User: The target is holo-[acyl-carrier-protein] synthase: MIYGIGSDIVKISRIKKIFDIYSDNFAIRILLKEELIKFYESNNKVRFLAMRFAAKEAIVKAMGTGLSKGIWLKDIGIDQDDKGKPFVIFSDKGMKIKESLGIGSSYISLSDDDGLVVAFSVLMSLGKR

The starting antibody Fv, numbered sequentially along each chain, is: VH: EVHLLESGGNLVQPGGSLRLSCAASGFTFSKAVLSWVRQAPGKGLEWVSGVLKRKDRTDYADAVKGRFTITRDNSKNTLYLQMNSLRAEDTAIYYCAKLQIIRDAIIFDSWGQGTLVTVSS VL: DIQMTQSPSSLSASVGDRVTITCQASQDISFFLAWYQQKPGKAPELRIYDASTLYTGVPSRFSGSGSGTDFTFTISSLQPEDIATYYCQQTEDVPFTFGPGTKVDIK

Here is the predicted structure of the unmutated complex.
């Protein structure tokens, strides 16, 4: 059963303006440790941040909690498998919150075109009900 | 717990100079993004200048470009505004304000009480 | 620079009245609009950001809506402590410009 769905649209130019203001401090604020390593290696840091921001916002919307229930953007992350397919990861804190809400499998899809990033997330309920 | 305190406002003649200070506490000053915002008597708010990140990036409103210089001293947790070639239209209460990011929203979440600058003969 | 306008410039209403203030931007600012309350002799205080999101601790009688160029701020039931001047501010691009303000008084 679907627990929730979420989507987000992000202007890459908006993330560029934030990055121009806060530089790496913005990345440190929103990225998991695993993501920070890849951020520092990225050739296009602004696009990297825009993709991650949109994905994290979509997942938070799908959780239905906003940021007020103790989950922060740095508790939700995106990684890729050997074929480049994105999948959702969580910090230890994020995993505990996910489990407490009864959320099972988590899915994410991303696309970008014309300076915009679109993210879409589907979160499944754990087991029966 | 965030505190911002402006000082240095005074009466000056047109063409004169003045330096404003904003003493800050209750947050990590070196990581903060700070701005000056002014309000002429009986008028609205006008953004004046900002220090946008650690590297030497500063921005100014057109009305003050070339005359005002914003600087910060991280060792003293103090933001400065050097105002030169002052004009009557620069008469205002000058506020120091701290910017915050909530997700992708930029907000001015903390303000000082302001310091009055009067430019008149 | 992005110009901001507000309407009305001032209003008077009774306690309990619904109050509505509008704000327009000279170009598309998406949702990057904030509303500030400034009481006489005080510095401004944030009430709403991202056009419609209440800042922490702000009473639920305050609300905002809109996107693009047209935005609305509403006080559902005016209280005596809401006497203030209200400013919108865009944060789409530097300089972060404010509207001219709307003064709200009690009749």
């Amino acid at each position: 059963m679907i627990y929730g769905i979420g989507s987000d649209i992000v202007k890459i130019s908006r993330i560029k303006k934030i990055f121009d203001i806060y530089s790496d401090n913005f990345a440190i604020r929103i990225l998991l440790k695993e993501e920070l390593i890849k951020f520092y290696e990225s050739n296009n840091k602004v696009r990297f941040l825009a993709m991650r921001f949109a994905a994290k916002e979509a997942i938070v919307k799908a959780m239905g909690t906003g940021l007020s229930k103790g989950i922060w953007l740095k508790d939700i992350g995106i990684d890729q498998d050997d074929k480049g397919k994105p999948f959702v990861i969580f910090s230890d804190k994020g995993m505990k919150i996910k489990e407490s809400l009864g959320i099972g499998s988590s899915y994410i899809s991303l696309s970008d075109d014309d300076g915009l990033v679109v993210a879409f997330s589907v979160l499944m309920s754990l087991g029966k009900r | 717990e965030v505190h911002l305190l402006e000082s240095g406002g005074n009466l000056v003649q047109p063409g004169g100079s003045l330096r404003l200070s904003c003493a800050a506490s209750g947050f990590t000053f070196s990581k903060a993004v700070l701005s000056w915002v002014r309000q002429a008597p009986g008028k609205g708010l006008e953004w004046v200048s900002g220090v946008l990140k650690r590297k030497d990036r500063t921005d100014y409103a057109d009305a003050v470009k070339g005359r005002f210089t914003i600087t910060r001293d991280n060792s003293k947790n103090t933001l400065y505004l050097q105002m030169n070639s002052l004009r009557a239209e620069d008469t205002a209460i000058y506020y120091c304000a701290k910017l915050q990011i909530i997700r992708d929203a930029i907000i001015f979440d903390s303000w000082g009480q302001g310091t009055l600058v009067t430019v008149s003969s | 620079d992005i110009q901001m306008t507000q309407s009305p410039s001032s209003l008077s209403a009774s306690v309990g009245d619904r109050v509505t203030i509008t704000c327009q931007a000279s170009q598309d600012i998406s949702f990057f609009l904030a509303w500030y309350q400034q009481k006489p002799g005080k510095a401004p205080e944030l009430r709403i950001y991202d056009a419609s999101t209440l800042y922490t601790g702000v009473p639920s009688r305050f609300s905002g809506s809109g996107s693009g160029t047209d935005f609305t701020f509403t006080i559902s039931s005016l209280q005596p402590e809401d006497i203030a001047t209200y400013y919108c501010q865009q944060t789409e691009d530097v300089p972060f410009t404010f509207g001219p303000g709307t003064k709200v008084d009690i009749k």

Advisor: All structures and binding changes here come from computer predictions, not laboratory measurements.

User: What does heavy-chain Arg103→Asn/light-chain Asp93→Glu do?

Advisor: It is predicted to diminish binding greatly, so the starting design remains the template. Originally, Arg103 in CDR-H3 forms a salt bridge with target Glu57 and lies against target Phe53 and Leu67, while Asp93 in CDR-L3 only grazes target Lys17. The mutant cannot be placed reliably on the target. Short, neutral asparagine could not replace that salt bridge, but this pair alone cannot show which mutation is responsible.

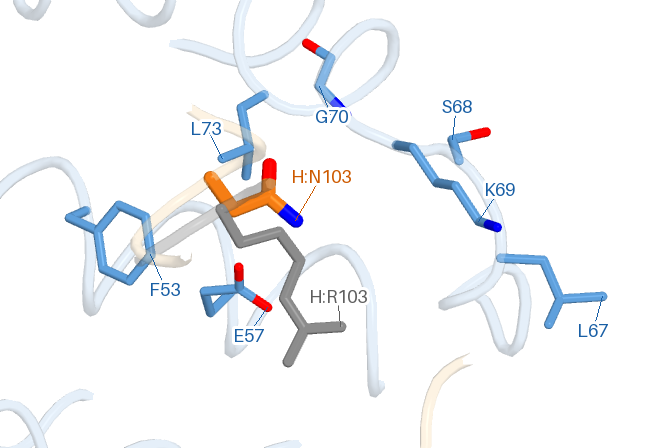
Heavy-chain Arg103→Asn near target Phe53, Glu57 and Leu67, with the old side chain gray, the new one orange and target residues blue. Throughout, dashed lines are the polar contacts of just the one model drawn; the text follows the consensus of the predictions, so the two can differ.

User: What about heavy-chain Leu52→Ile/light-chain Phe32→Trp?

Advisor: Predicted affinity is essentially unchanged, and the template stays. In CDR-H2, Leu52 rests against target Ile21, whereas isoleucine only brushes Asp20 and Ile21. In CDR-L1, tryptophan lies against target Arg14 as phenylalanine does, and either ring suits arginine's flat, charged end. Light-chain Phe96 also gains contact with target Ile21.

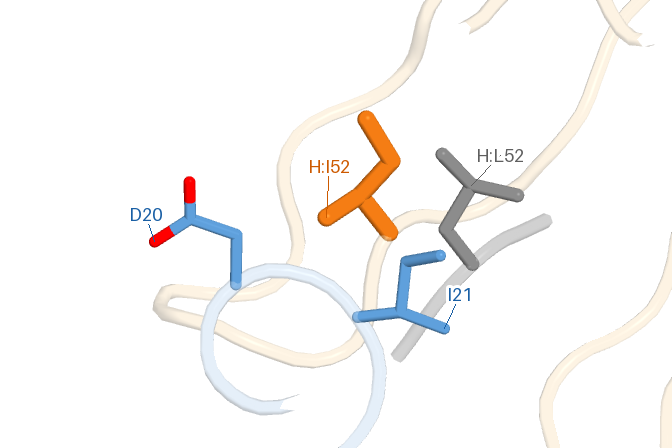
Heavy-chain Leu52→Ile beside target Asp20 and Ile21.

User: And light-chain Asp93→Glu alone?

Advisor: The modelled interaction holds steady, so the mutation is not kept. The longer acid still only skims target Lys17, although heavy-chain Ile101 gains a contact with target Arg29. This points to heavy-chain Arg103→Asn as the likely cause of the first mutant's predicted loss.

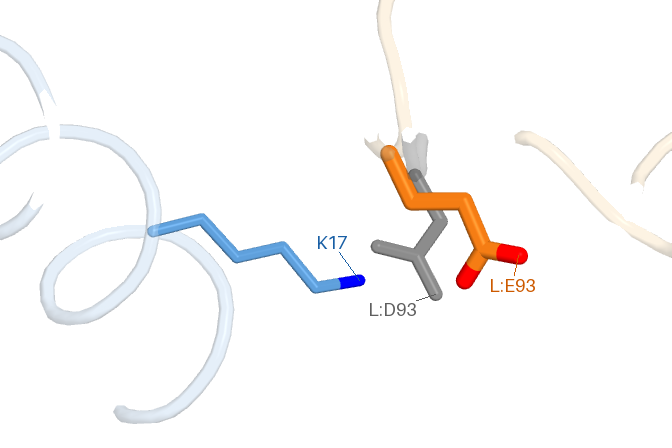
Light-chain Asp93→Glu near target Lys17.

User: How does heavy-chain Asp104→Asn fare?

Advisor: It is predicted to bind about as well as the template, which stays. Both versions of this CDR-H3 residue make a backbone hydrogen bond with target Arg14 and touch target Phe53. Asparagine has a similar shape without the charge, so the charge appears to contribute little.

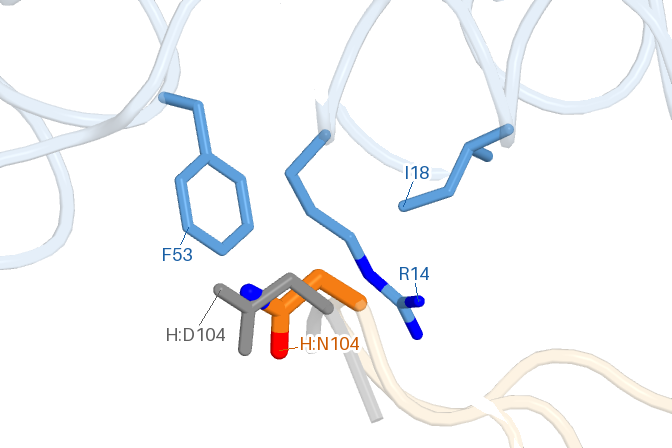
Heavy-chain Asp104→Asn among target Arg14, Ile18 and Phe53.

User: What happens with heavy-chain Ile101→Ala/light-chain Asp93→Glu?

Advisor: Predicted affinity decreases sharply, and the pair is dropped. In the template, Ile101 of CDR-H3 nestles against target Tyr22 and Phe26 and makes a backbone hydrogen bond with Arg29. The mutant yields no dependable bound structure. Since light-chain Asp93→Glu, at the fringe near target Lys17, is neutral alone, the likely cause is that alanine is too small to cover those aromatic rings.

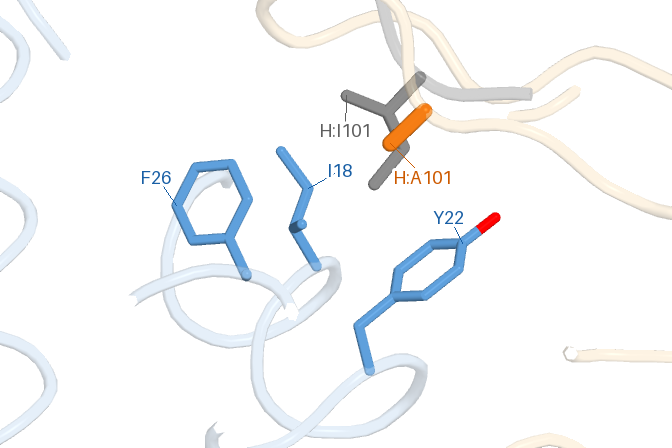
Heavy-chain Ile101→Ala beside target Ile18, Tyr22 and Phe26.

User: What does heavy-chain Leu52→Ile do by itself?

Advisor: It leaves predicted binding much the same and is not adopted. This time isoleucine sits against target Ile21 just as leucine does, suggesting that either branched hydrophobic side chain serves.

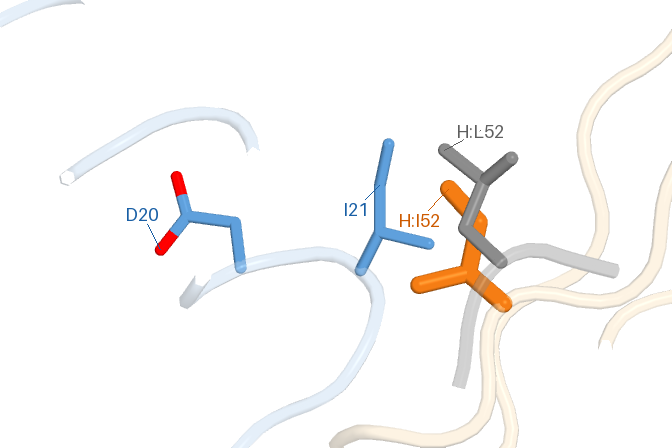
Heavy-chain Leu52→Ile next to target Asp20 and Ile21.

User: And light-chain Glu92→Arg/Phe96→Ile?

Advisor: The modelled interaction gets far weaker, so the template stands. Both residues are in CDR-L3, where Glu92 forms a salt bridge and a backbone hydrogen bond with target Lys17, and Phe96 lightly touches target Ile21. The mutant's position on the target is too uncertain to read new contacts. Arginine may be repelled by target Lys17 and Arg14, but losing the aromatic ring could also matter.

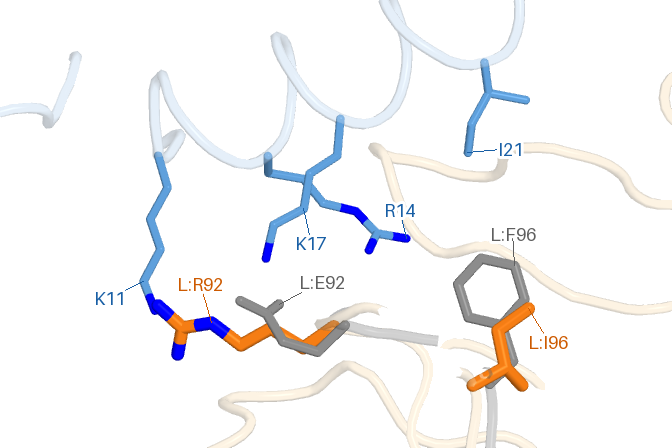
Light-chain Glu92→Arg/Phe96→Ile laid onto the template's pose, with target Lys11, Arg14, Lys17 and Ile21.

User: How about heavy-chain Asp104→Leu?

Advisor: This is predicted to boost binding, and the mutant becomes the template. Leucine keeps aspartate's backbone hydrogen bond with target Arg14 and its contact with Phe53, and adds side-chain packing against Arg14, Ile15 and Phe26. Light-chain Phe96 also settles against target Ile21. The surroundings of position 104 are largely hydrophobic, which would explain why leucine helps where polar asparagine makes no difference.

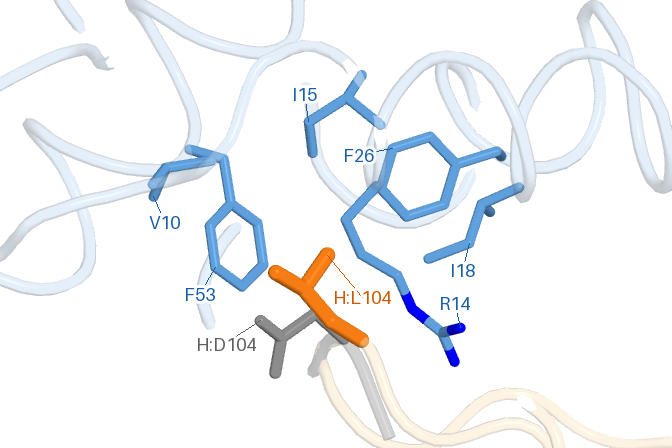
Heavy-chain Asp104→Leu among target Arg14, Ile15, Ile18, Phe26 and Phe53.

User: What does heavy-chain Leu104→Tyr do?

Advisor: The mutant is predicted to bind much more weakly, so leucine stays. Tyrosine retains the contacts with target Arg14 and Phe53 but trades Ile15 and Phe26 for Ile18, and light-chain Phe96 loses its hold on target Ile21. The rigid, hydroxyl-tipped ring may fit this pocket poorly, though the contacts alone do not explain so large a drop.

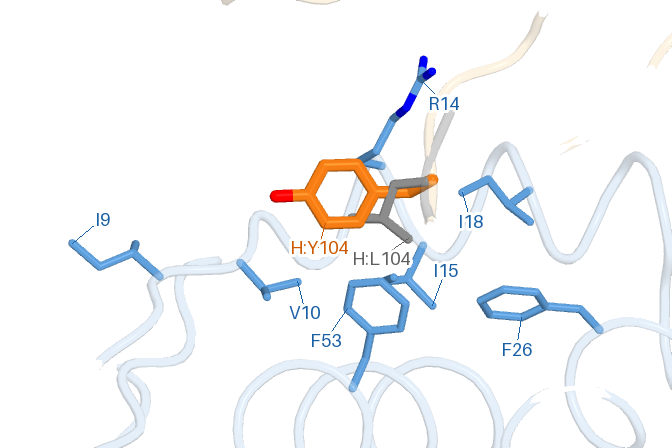
Heavy-chain Leu104→Tyr with target Arg14, Ile15, Ile18, Phe26 and Phe53.

User: And heavy-chain Leu104→Met/Ile106→Met?

Advisor: Predicted affinity decreases, and neither mutation is kept. Met104 keeps most of leucine's contacts but touches target Ile18 instead of Phe26. Further along CDR-H3, Ile106 contacts target Ile18, and methionine there also reaches Ile21 and Tyr22. Elsewhere, heavy-chain Lys31 and Arg54 lose packing against target Asn25 and Phe19, respectively, and heavy-chain Gln100 loses its backbone hydrogen bond with target Tyr22. The longer side chains may shift the overall fit, but their effects cannot be separated.

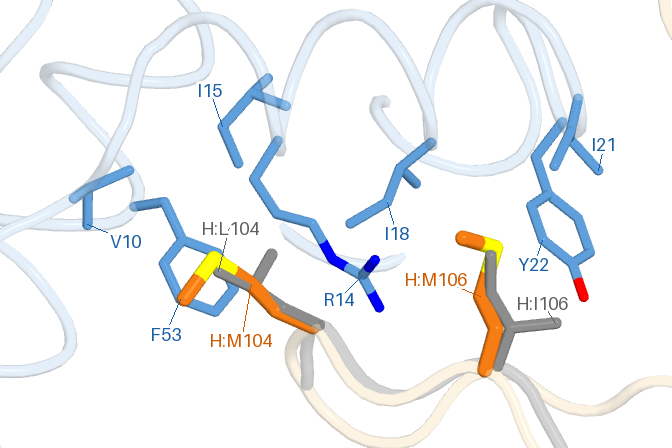
Heavy-chain Leu104→Met/Ile106→Met with target Arg14, Ile15, Ile18, Ile21, Tyr22 and Phe53.

User: What about heavy-chain Val33→Leu?

Advisor: It is predicted to diminish binding, so valine remains. In CDR-H1, Val33 meets both target Ile21 and Tyr22, while leucine meets only Ile21. Heavy-chain Lys31 also loses its contacts with target Asn25, and heavy-chain Lys53 comes away from target Tyr22. The larger side chain probably holds the neighbouring loops off this end of the target helix.

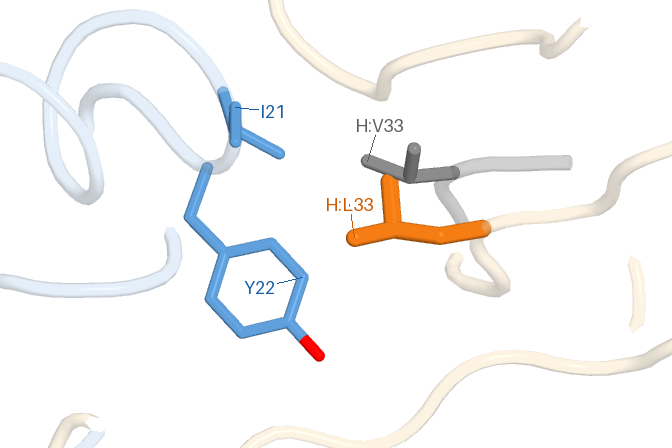
Heavy-chain Val33→Leu beside target Ile21 and Tyr22.

User: How does light-chain Glu92→Asp compare?

Advisor: Predicted affinity hardly moves, and glutamate stays. In the current template, Glu92 forms salt bridges with target Arg14 and Lys17. The shorter aspartate pairs only with Lys17, adding a backbone hydrogen bond to it, while heavy-chain Gln100 loses its backbone bond with target Tyr22. Either acid seems adequate beside this positive patch.

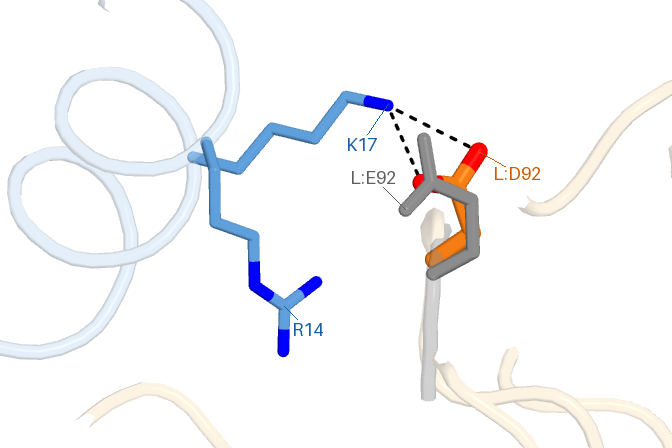
Light-chain Glu92→Asp near target Arg14 and Lys17.

User: And heavy-chain Lys31→Leu?

Advisor: The modelled interaction is about as strong as before, so the template is unchanged. This CDR-H1 position keeps its backbone hydrogen bond with target Asn25 but loses its packing there. Contacts from heavy-chain Arg54, Gln100 and Leu104 to target Phe19, Tyr22 and Phe26, respectively, also fall away, which suggests that these are not essential.

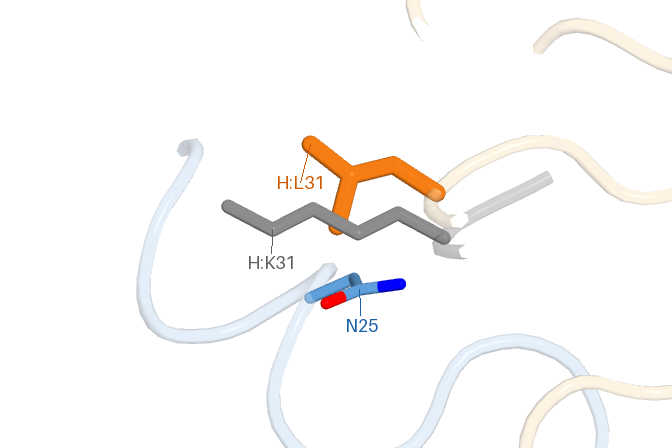
Heavy-chain Lys31→Leu beside target Asn25.

User: What happens with heavy-chain Gln100→Phe/Arg103→His?

Advisor: The mutant is predicted to bind more weakly and is set aside. In CDR-H3, Gln100 hydrogen-bonds to target Arg29 and, through a backbone bond, to Tyr22, whereas phenylalanine makes only glancing contact with them. Histidine, shorter than arginine and mostly uncharged, loses the salt bridge with target Glu57 and scarcely reaches Phe53. Heavy-chain Leu104 also leaves target Phe26. Both mutations remove polar interactions, so either could contribute.

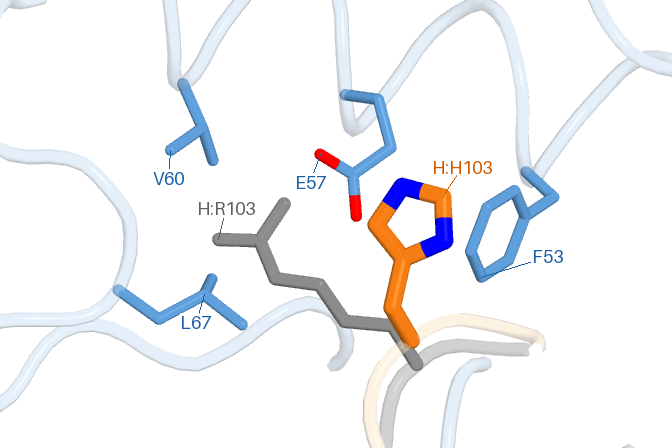
Heavy-chain Arg103→His near target Phe53, Glu57, Val60 and Leu67.

User: What about heavy-chain Arg103→Met?

Advisor: Predicted affinity decreases, so arginine stays. Methionine still lies against target Phe53 and reaches Leu73, but it cannot form the salt bridge with Glu57. Light-chain Phe96 also loses contact with target Ile21. Together with the asparagine and histidine mutants, this suggests that the position needs positive charge as well as length.

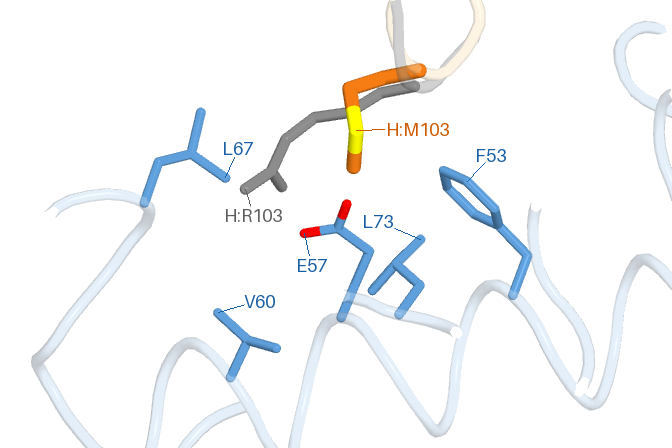
Heavy-chain Arg103→Met with target Phe53, Glu57, Leu67 and Leu73.

User: How does heavy-chain Lys53→Leu/light-chain Thr91→Asp fare?

Advisor: The modelled interaction gets stronger, and this mutant becomes the template. In CDR-H2, Leu53 keeps lysine's backbone-to-backbone hydrogen bond with target Ile21 and its contact with Tyr22, and now also rests against Asn25. In CDR-L3, Asp91 keeps threonine's backbone hydrogen bond with target Arg14 and adds a salt bridge to it. Heavy-chain Lys31 gives up its backbone bond with target Asn25. Both the extra packing and the new charge pair are plausible contributors, but neither mutation is tested alone.

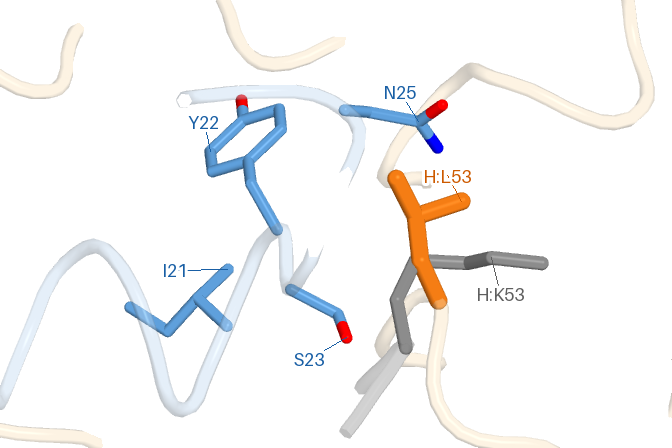
Heavy-chain Lys53→Leu with target Ile21, Tyr22, Ser23 and Asn25.

User: And heavy-chain Leu99→Ile/light-chain Asp91→Glu?

Advisor: This pair is predicted to diminish binding and is not carried forward. Ile99 in CDR-H3 keeps leucine's backbone hydrogen bond with target Tyr22, and Glu91 keeps both of aspartate's interactions with target Arg14. Nearby, heavy-chain Ile101 trades target Phe26 for Ile18, and heavy-chain Ile106 gains contacts with target Arg14 and Ile21. CDR-H3 may sit slightly differently, but the contacts give no clear explanation.

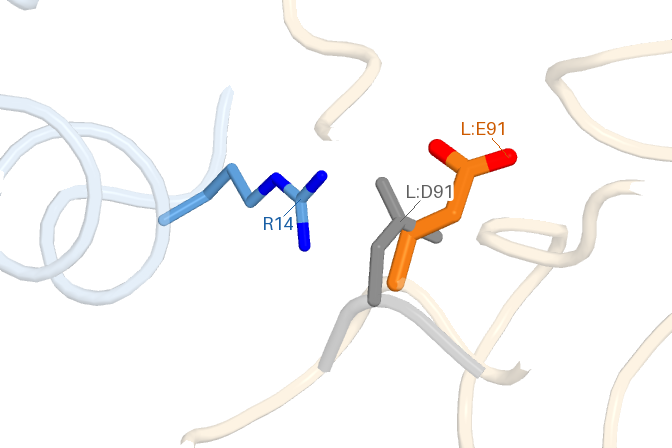
Light-chain Asp91→Glu beside target Arg14.

User: Which design is best overall?

Advisor: The one carrying heavy-chain Lys53→Leu/Asp104→Leu and light-chain Thr91→Asp. It is predicted to bind far more tightly than the starting design, with a confidently modelled interface.

Its sequence is: VH: EVHLLESGGNLVQPGGSLRLSCAASGFTFSKAVLSWVRQAPGKGLEWVSGVLLRKDRTDYADAVKGRFTITRDNSKNTLYLQMNSLRAEDTAIYYCAKLQIIRLAIIFDSWGQGTLVTVSS VL: DIQMTQSPSSLSASVGDRVTITCQASQDISFFLAWYQQKPGKAPELRIYDASTLYTGVPSRFSGSGSGTDFTFTISSLQPEDIATYYCQQDEDVPFTFGPGTKVDIK

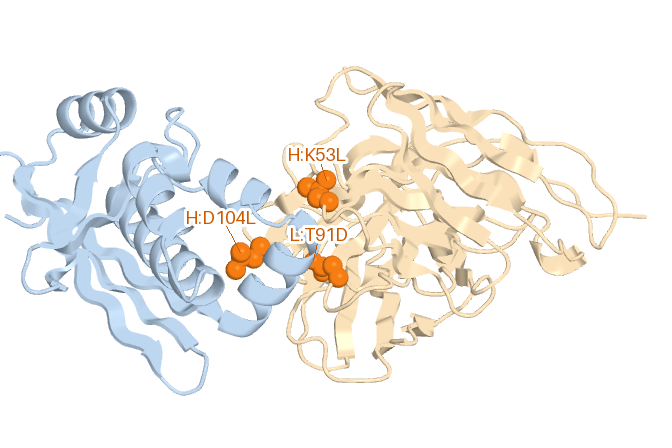
The final complex, with the target pale blue, the antibody pale orange and side chains that differ from the start shown as orange spheres.

User: What does this target want from a binder?

Advisor: The predictions favor well-fitted hydrophobic side chains at the centre, flanked by complementary charges. Heavy-chain 104 does best as leucine, which in the final model lies among target Arg14, Ile15, Ile18 and Phe53. Heavy-chain 101 appears to need isoleucine's bulk against target Tyr22 and Phe26. Around target Ile21 and Tyr22, the favored heavy-chain residues are a compact valine at 33, leucine or isoleucine at 52 and, on the evidence of a paired mutation, leucine at 53.

Among the polar contacts, the predictions favor arginine at heavy-chain 103, which pairs with target Glu57 and, in the final model, Asp8. Heavy-chain Gln100 supplies a hydrogen bond to target Arg29. On the light chain, aspartate at 91 and either acid at 92 complement target Arg14 and Lys17, with an aromatic ring at 32 against Arg14. Heavy-chain 31 and light-chain 93 tolerate the changes tried.

The predictions argue against tyrosine at heavy-chain 104, enlarging heavy-chain 33, shrinking heavy-chain 101 and removing the charge at heavy-chain 103. Less certainly, they also discourage a positive charge at light-chain 92 or losing the ring at light-chain 96.